# Side-chain swaps in a minibinder against a Deinococcus glyoxalase-family protein

Target sequence: MHLHPYLGFGGQAREALEFYQSCLGGTLDLMTVADSPVAAQIPAHMQGHILHGSLSSGPLTLSASDMTEDVGRTHSVTLALTTHDADHARQVFGALAQGGAVTHPLSPSFWGGTFGQLTDRYGHHWMMNVLPQP

Starting 92-residue minibinder: SGEWKRRADEVIDRAEEEIDREIEELLEKGLSIEEIIRILEDKFYRRLLSVYIDGMLDEGVPSEEFLREMIEDLERLNEIMEKAREKLKRRQ

The target was a glyoxalase/fosfomycin resistance/dioxygenase domain-containing protein from Deinococcus, and the site consisted largely of loops. Binder helix 2 lay across target I42, P43, H45, M46, L51 and M67, also reaching G10 and D66. Helix 3 covered target P37, V38, Q41 and I42.

All structures and changes in binding were computed, and none was measured experimentally. Each candidate was built from the best design so far, the incumbent, and compared with it.

## R to D at position 38

This helix 2 swap was predicted to bind worse and was dropped. Binder R38 had rested against target H45 and hydrogen-bonded to it, whereas the shorter aspartate hardly reached it. Losing that bond may explain the result in this background.

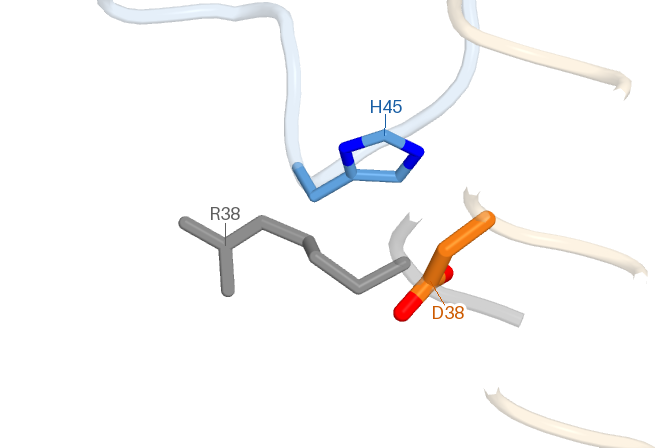
R to D at position 38 beside target H45, with the old side chain gray, the new one orange and target residues blue. Here and below, any dashes link polar atoms that lie close in one sampled model; the text follows the consensus of the predictions, so the two can differ.

## I to V at position 71, L to F at 74

Predicted binding was essentially unchanged, so the starting design stayed. On binder helix 3, F74 met target V38, Q41 and I42 as leucine had, while the smaller V71 only grazed V38 and Q41. The aromatic ring seemed to fit without finding new partners.

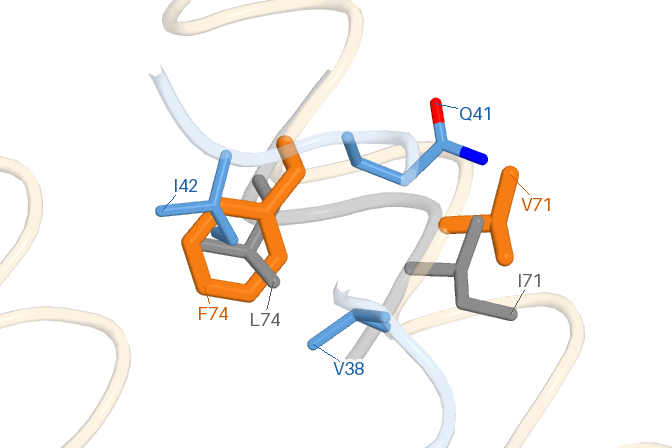
I to V at position 71 and L to F at 74, with target V38, Q41 and I42.

## I to M at position 71, L to F at 74

The calculation had no clear preference, and the pair was not kept. Binder M71 leaned on target V38 where isoleucine had leaned on Q41, and F74 retained leucine's partners. Binder Y45 also reached target I42, to no evident net benefit.

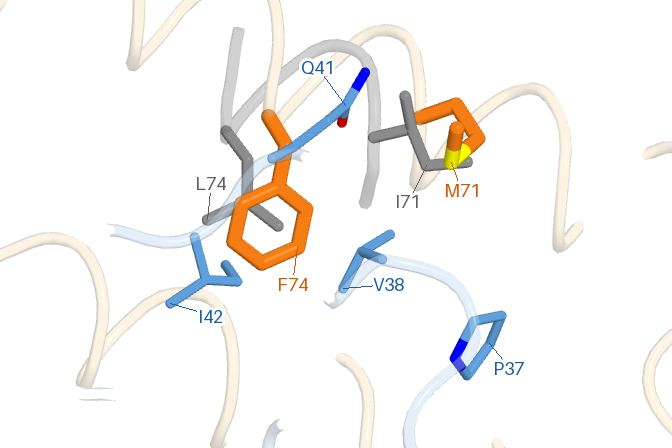
I to M at position 71 and L to F at 74, with target P37, V38, Q41 and I42.

## L to M at position 49

Methionine here was expected to enhance affinity, and the candidate became the incumbent. Like leucine, it sat against target I42 and M67. The new contacts arose elsewhere on helix 2: binder D42 met target M46, binder R47 met target E69, and binder R46 hydrogen-bonded to the backbone of target T68. The flexible, unbranched side chain may have let the helix settle more closely.

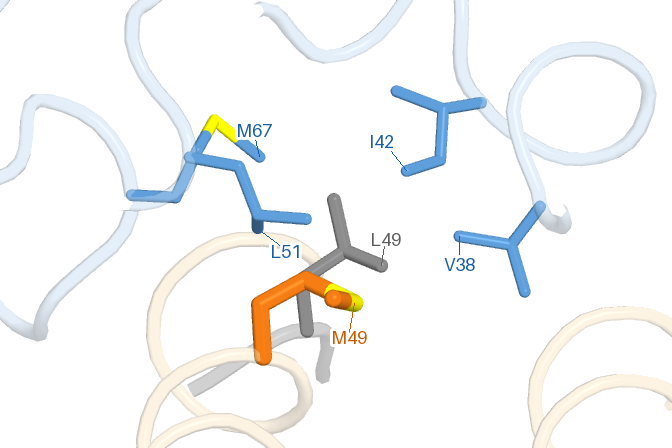
L to M at position 49, with target V38, I42, L51 and M67.

## R to V at position 46, I to T at 53

The modelled interface deteriorated, and the incumbent stood. Binder R46 had hydrogen-bonded to the backbone of target F9, D66 and T68; valine, with no side-chain donor, merely touched M67 and T68. Binder T53 largely gave up isoleucine's hydrophobic contact with target L51 and M67. A new backbone bond between binder S50 and target M67 evidently did not compensate.

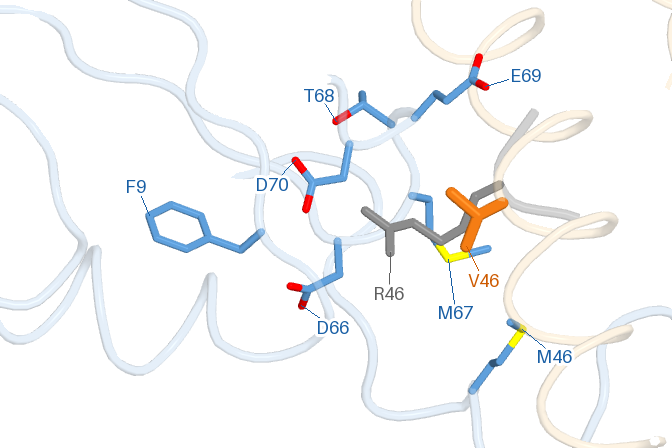
R to V at position 46, with target F9, M46 and D66 through D70.

## R to Y at position 38, Y to E at 45, M to Y at 49, S to Y at 50

This candidate was strongly disfavored by the calculation and discarded. The original helix 2 residues had engaged target I42, P43, H45, M46, M67 and E69. The variant could not be placed reliably, so no single swap could be blamed.

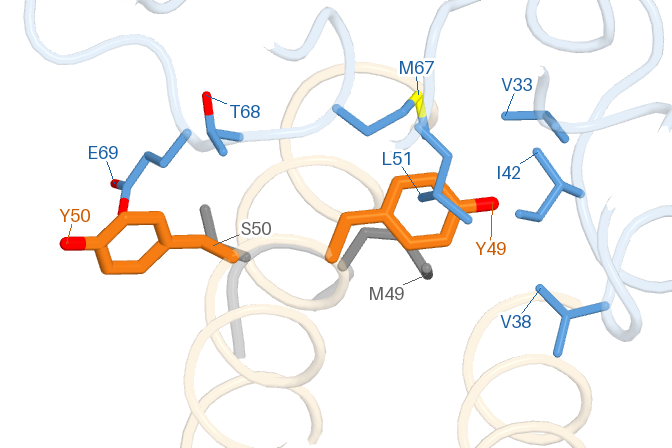
M to Y at position 49 and S to Y at 50, overlaid on the earlier design's pose near target I42, L51, M67 and E69.

## R to K at position 47

Lysine left predicted affinity about level, and arginine was retained. Both formed a salt bridge from helix 2 to target E69, suggesting that either positive side chain could serve.

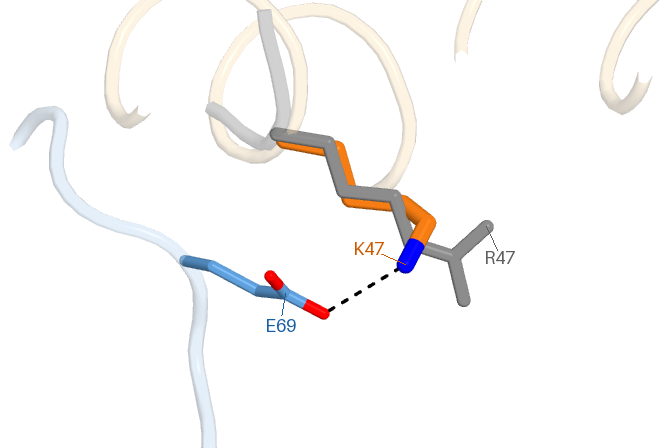
R to K at position 47, with target E69.

## E to D at position 16, I to P at 33, R to D at 38, P to Y at 62

Together these swaps gave a predicted gain, and all were carried forward. Binder positions 16 (helix 1) and 33 (helix 2) had no lasting target contact before or after. Binder Y62, in a loop, brushed target P37, and binder M56 gained contact with that proline, while binder D42 left target M46.

Binder D38 again lost the hydrogen bond to target H45. Since that swap had been disfavored alone, the others presumably offset or altered its effect, though the contacts did not show how.

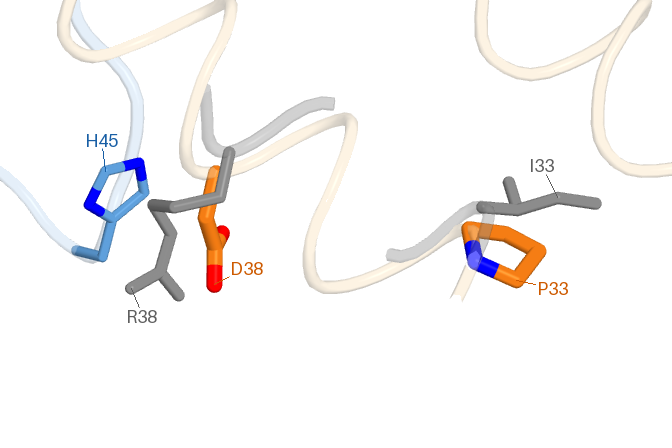
R to D at position 38 and I to P at 33, with target H45.

## M to Y at position 49, I to L at 53, L to Q at 57, L to V at 67

A large predicted loss ruled this candidate out. Binder Y49 traded target I42 for L51, binder L53 slipped off target L51 and M67, and binder Q57 lost leucine's contact with target H52. Binder V67 still met target P37, but binder M56 lost both P37 and L51. Disrupted packing along helix 2 was a plausible cause.

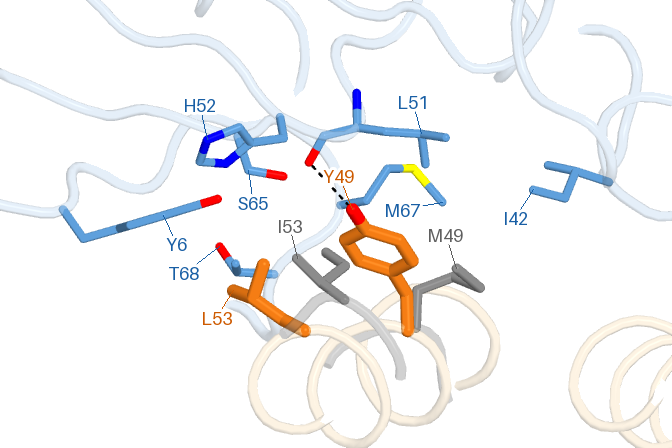
M to Y at position 49 and I to L at 53, with target Y6, I42, L51 and M67.

## Y to V at position 45, R to Q at 46, R to K at 47, L to M at 67

The candidate was predicted to bind far worse and was set aside. No dependable pose emerged. The swaps removed the binder's ring against target P43 and M46 and its arginine bonded to the target backbone. These seemed likelier causes than binder K47, which had been neutral alone; the effect of methionine opposite target P37 was unresolved.

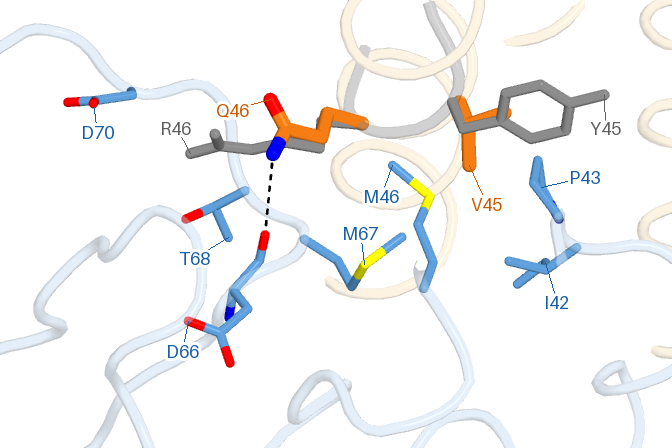
Y to V at position 45 and R to Q at 46, with target P43, M46, D66 and T68.

## L to D at position 67, D to H at 73

The modelled interface improved, and both helix 3 swaps entered the incumbent. Binder D67 touched target P37 as leucine had, and position 73 remained without a stable target contact. Elsewhere, binder M49 gained target V38 and binder Y52 gained target V38 and L51, while binder M56 and M70 left target P37 and V38, respectively. This repacking may have supplied the benefit, but neither swap was tested alone.

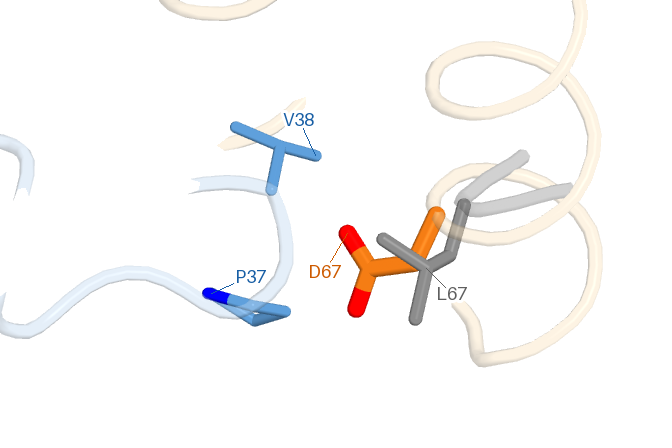
L to D at position 67, with target P37 and V38.

## Y to F at position 52, M to Y at 70, L to Q at 74, N to L at 78

These swaps were expected to reduce affinity sharply and were rejected. Binder Y52 and L74 had covered hydrophobic residues around target V38, while binder M70 had no steady partner. Binder N78 had hydrogen-bonded to target Q41, which a leucine side chain cannot do. The new pose was too uncertain to show which change mattered.

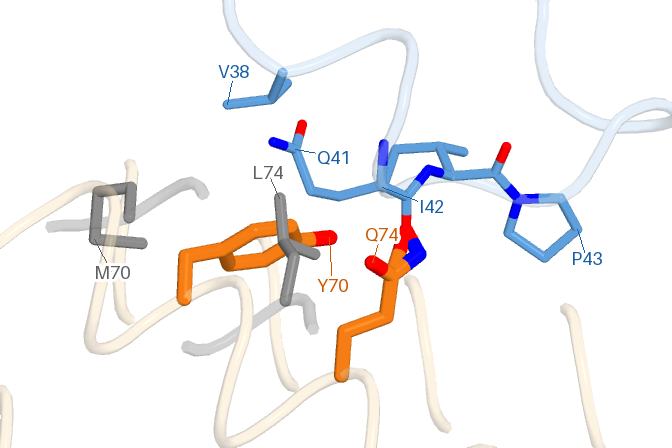
M to Y at position 70 and L to Q at 74, with target V38, Q41, I42 and P43.

## S to L at position 50, L to Y at 74

The calculation heavily disfavored this pair, leaving the incumbent in place. Binder Y74 kept leucine's partners, but L50 lost serine's hydrogen bond to the backbone of target E69 and lay against target T68. Binder R46 lost target F9 and D70, and binder R47 no longer packed against target E69. Because phenylalanine had been tolerated at position 74, suspicion fell more on the added bulk at 50.

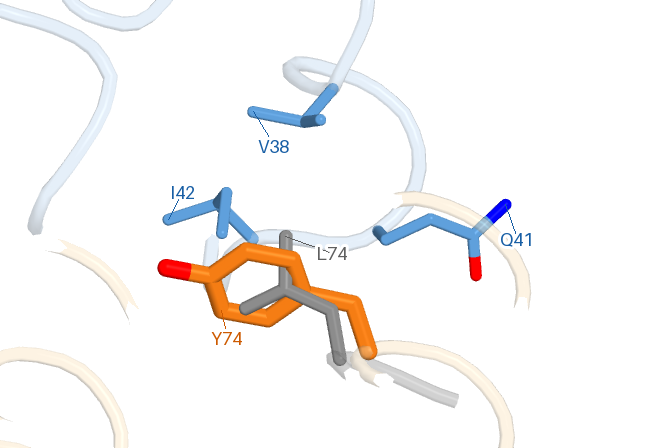
L to Y at position 74, with target V38, Q41 and I42.

## Y to N at position 52

This single helix 2 swap caused a large predicted loss, so tyrosine stayed. Its ring had spanned target V38 and L51, where the small, polar asparagine made no lasting contact. Binder M49 and I71 also lost target V38, although binder M70 regained it. The ring probably helped organize the surrounding hydrophobic cluster.

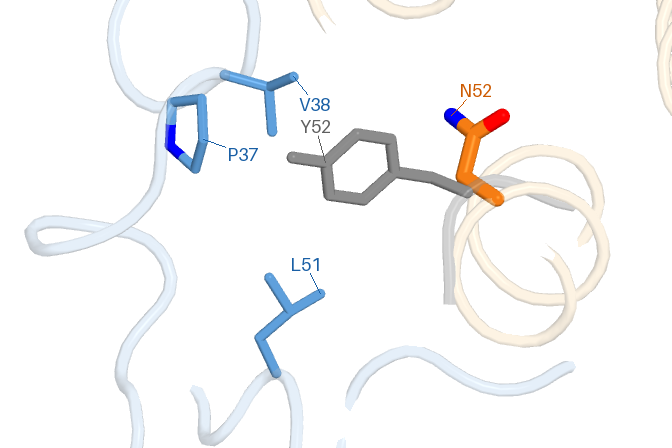
Y to N at position 52, with target P37, V38 and L51.

## Y to F at position 45

Phenylalanine made little difference to predicted binding and was not adopted. It preserved tyrosine's contacts with target P43 and M46 and added I42, while binder N78 lost its bond to the side chain of target Q41. The hydroxyl appeared dispensable.

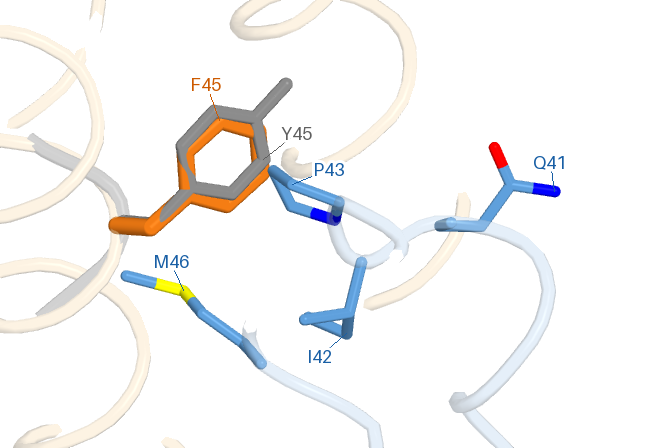
Y to F at position 45, with target Q41, I42, P43 and M46.

## Y to K at position 45

With lysine the design was predicted to bind worse, and tyrosine remained. Binder K45 hydrogen-bonded to the backbone of target Q41 but abandoned P43 and M46. Although binder D42 picked up target M46, a ring apparently suited this nonpolar patch better than a charged chain.

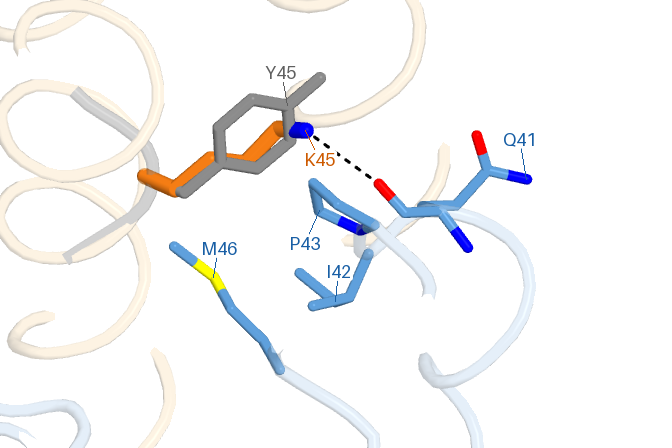
Y to K at position 45, with target Q41, I42, P43 and M46.

## M to V at position 49, L to G at 74

The modelled interface deteriorated severely, and neither swap was kept. Binder V49 held target M67 but lost V38 and I42, while binder G74 only skimmed target Q41. Binder N78 also lost its hydrogen bonds to that glutamine. Shortening both side chains probably uncovered the hydrophobic patch, and glycine may have loosened helix 3.

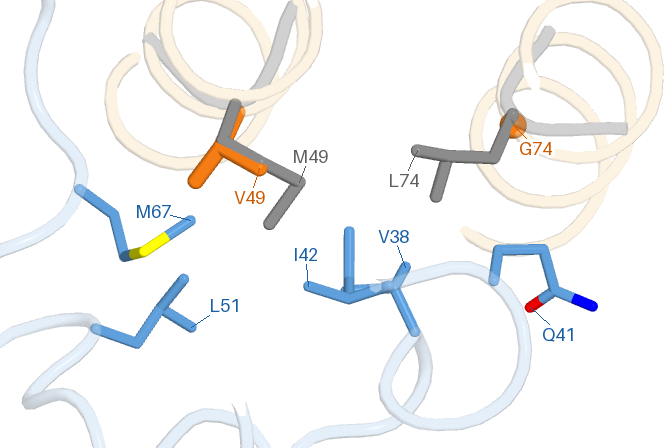
M to V at position 49 and L to G at 74, with target V38, Q41, I42 and M67.

## R to M at position 46

Methionine was expected to reduce affinity greatly, so arginine stayed. Binder M46 still touched target M67 but lost target D70 and the backbone hydrogen bonds to F9, D66 and T68. The target's loops thus seemed to need arginine's hydrogen-bond donors, which a long nonpolar chain could not replace.

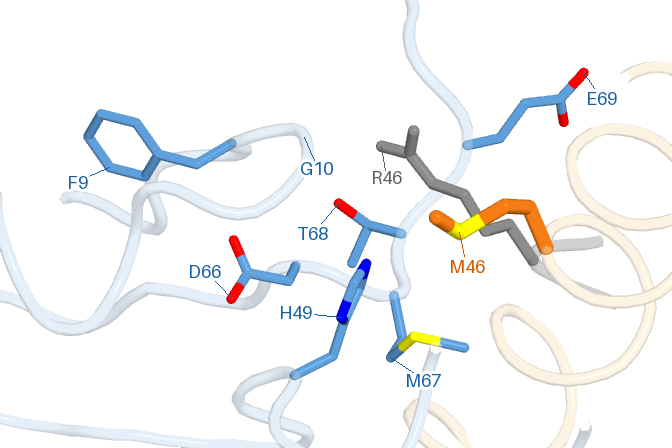
R to M at position 46, with target F9, D66, M67 and T68.

## Y to N at position 45, I to L at 53, I to K at 71, E to D at 75

The outcome was a steep predicted loss, and the incumbent was unchanged. Binder N45 still met target P43 and M46, binder L53 shifted from target M67 toward Y6 and H52, and binder K71 added a bond to the backbone of target P37. Binder D75 nearly lost target Q41, and binder S50 and N78 lost hydrogen bonds to target E69 and Q41, respectively. Those bonds and the missing ring may all have contributed.

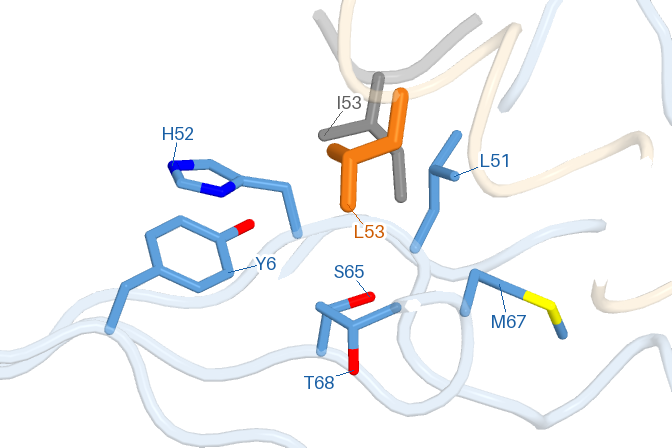
I to L at position 53, with target Y6, L51, H52 and M67.

## The final design

The best design was the incumbent established by L to D at position 67 and D to H at 73. It also carried L to M at 49, E to D at 16, I to P at 33, R to D at 38 and P to Y at 62. It was predicted to bind far better than the start, with a confidently modelled interface.

Final sequence: SGEWKRRADEVIDRADEEIDREIEELLEKGLSPEEIIDILEDKFYRRLMSVYIDGMLDEGVYSEEFDREMIEHLERLNEIMEKAREKLKRRQ

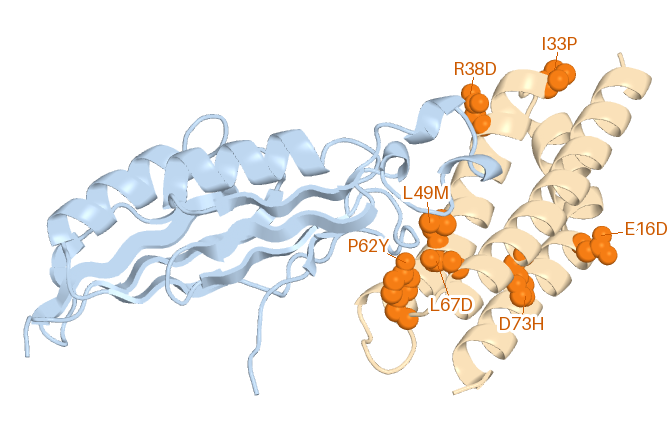
The final complex, with the target pale blue, the binder pale orange and side chains that differ from the start as orange spheres.

## What this target wanted from a binder

The predictions favored a polar anchor on binder helix 2. Arginine at position 46 bonded to the backbone of target F9, D66 and T68, while serine at 50 and either arginine or lysine at 47 engaged target E69.

Beside that anchor, they favored hydrophobic cover: tyrosine at binder position 52 over target V38 and L51, methionine at 49 against target V38, I42 and M67, and tyrosine or phenylalanine at 45 over target P43 and M46. Binder I53, M56 and L57 extended the cover across target L51 and H52. On helix 3, leucine or phenylalanine fitted position 74, and binder N78 hydrogen-bonded to target Q41.

The clearest changes to avoid, each disfavored alone, were removing the donors at binder position 46 and replacing the ring at 52 or 45 with a polar side chain. Aspartate at 38 was also disfavored alone, despite surviving in the final design. Tyrosine or valine at 49, bulky residues at 50, leucine or threonine at 53, and glycine, glutamine or tyrosine at 74 appeared only in disfavored combinations, so the predictions argued less directly against them.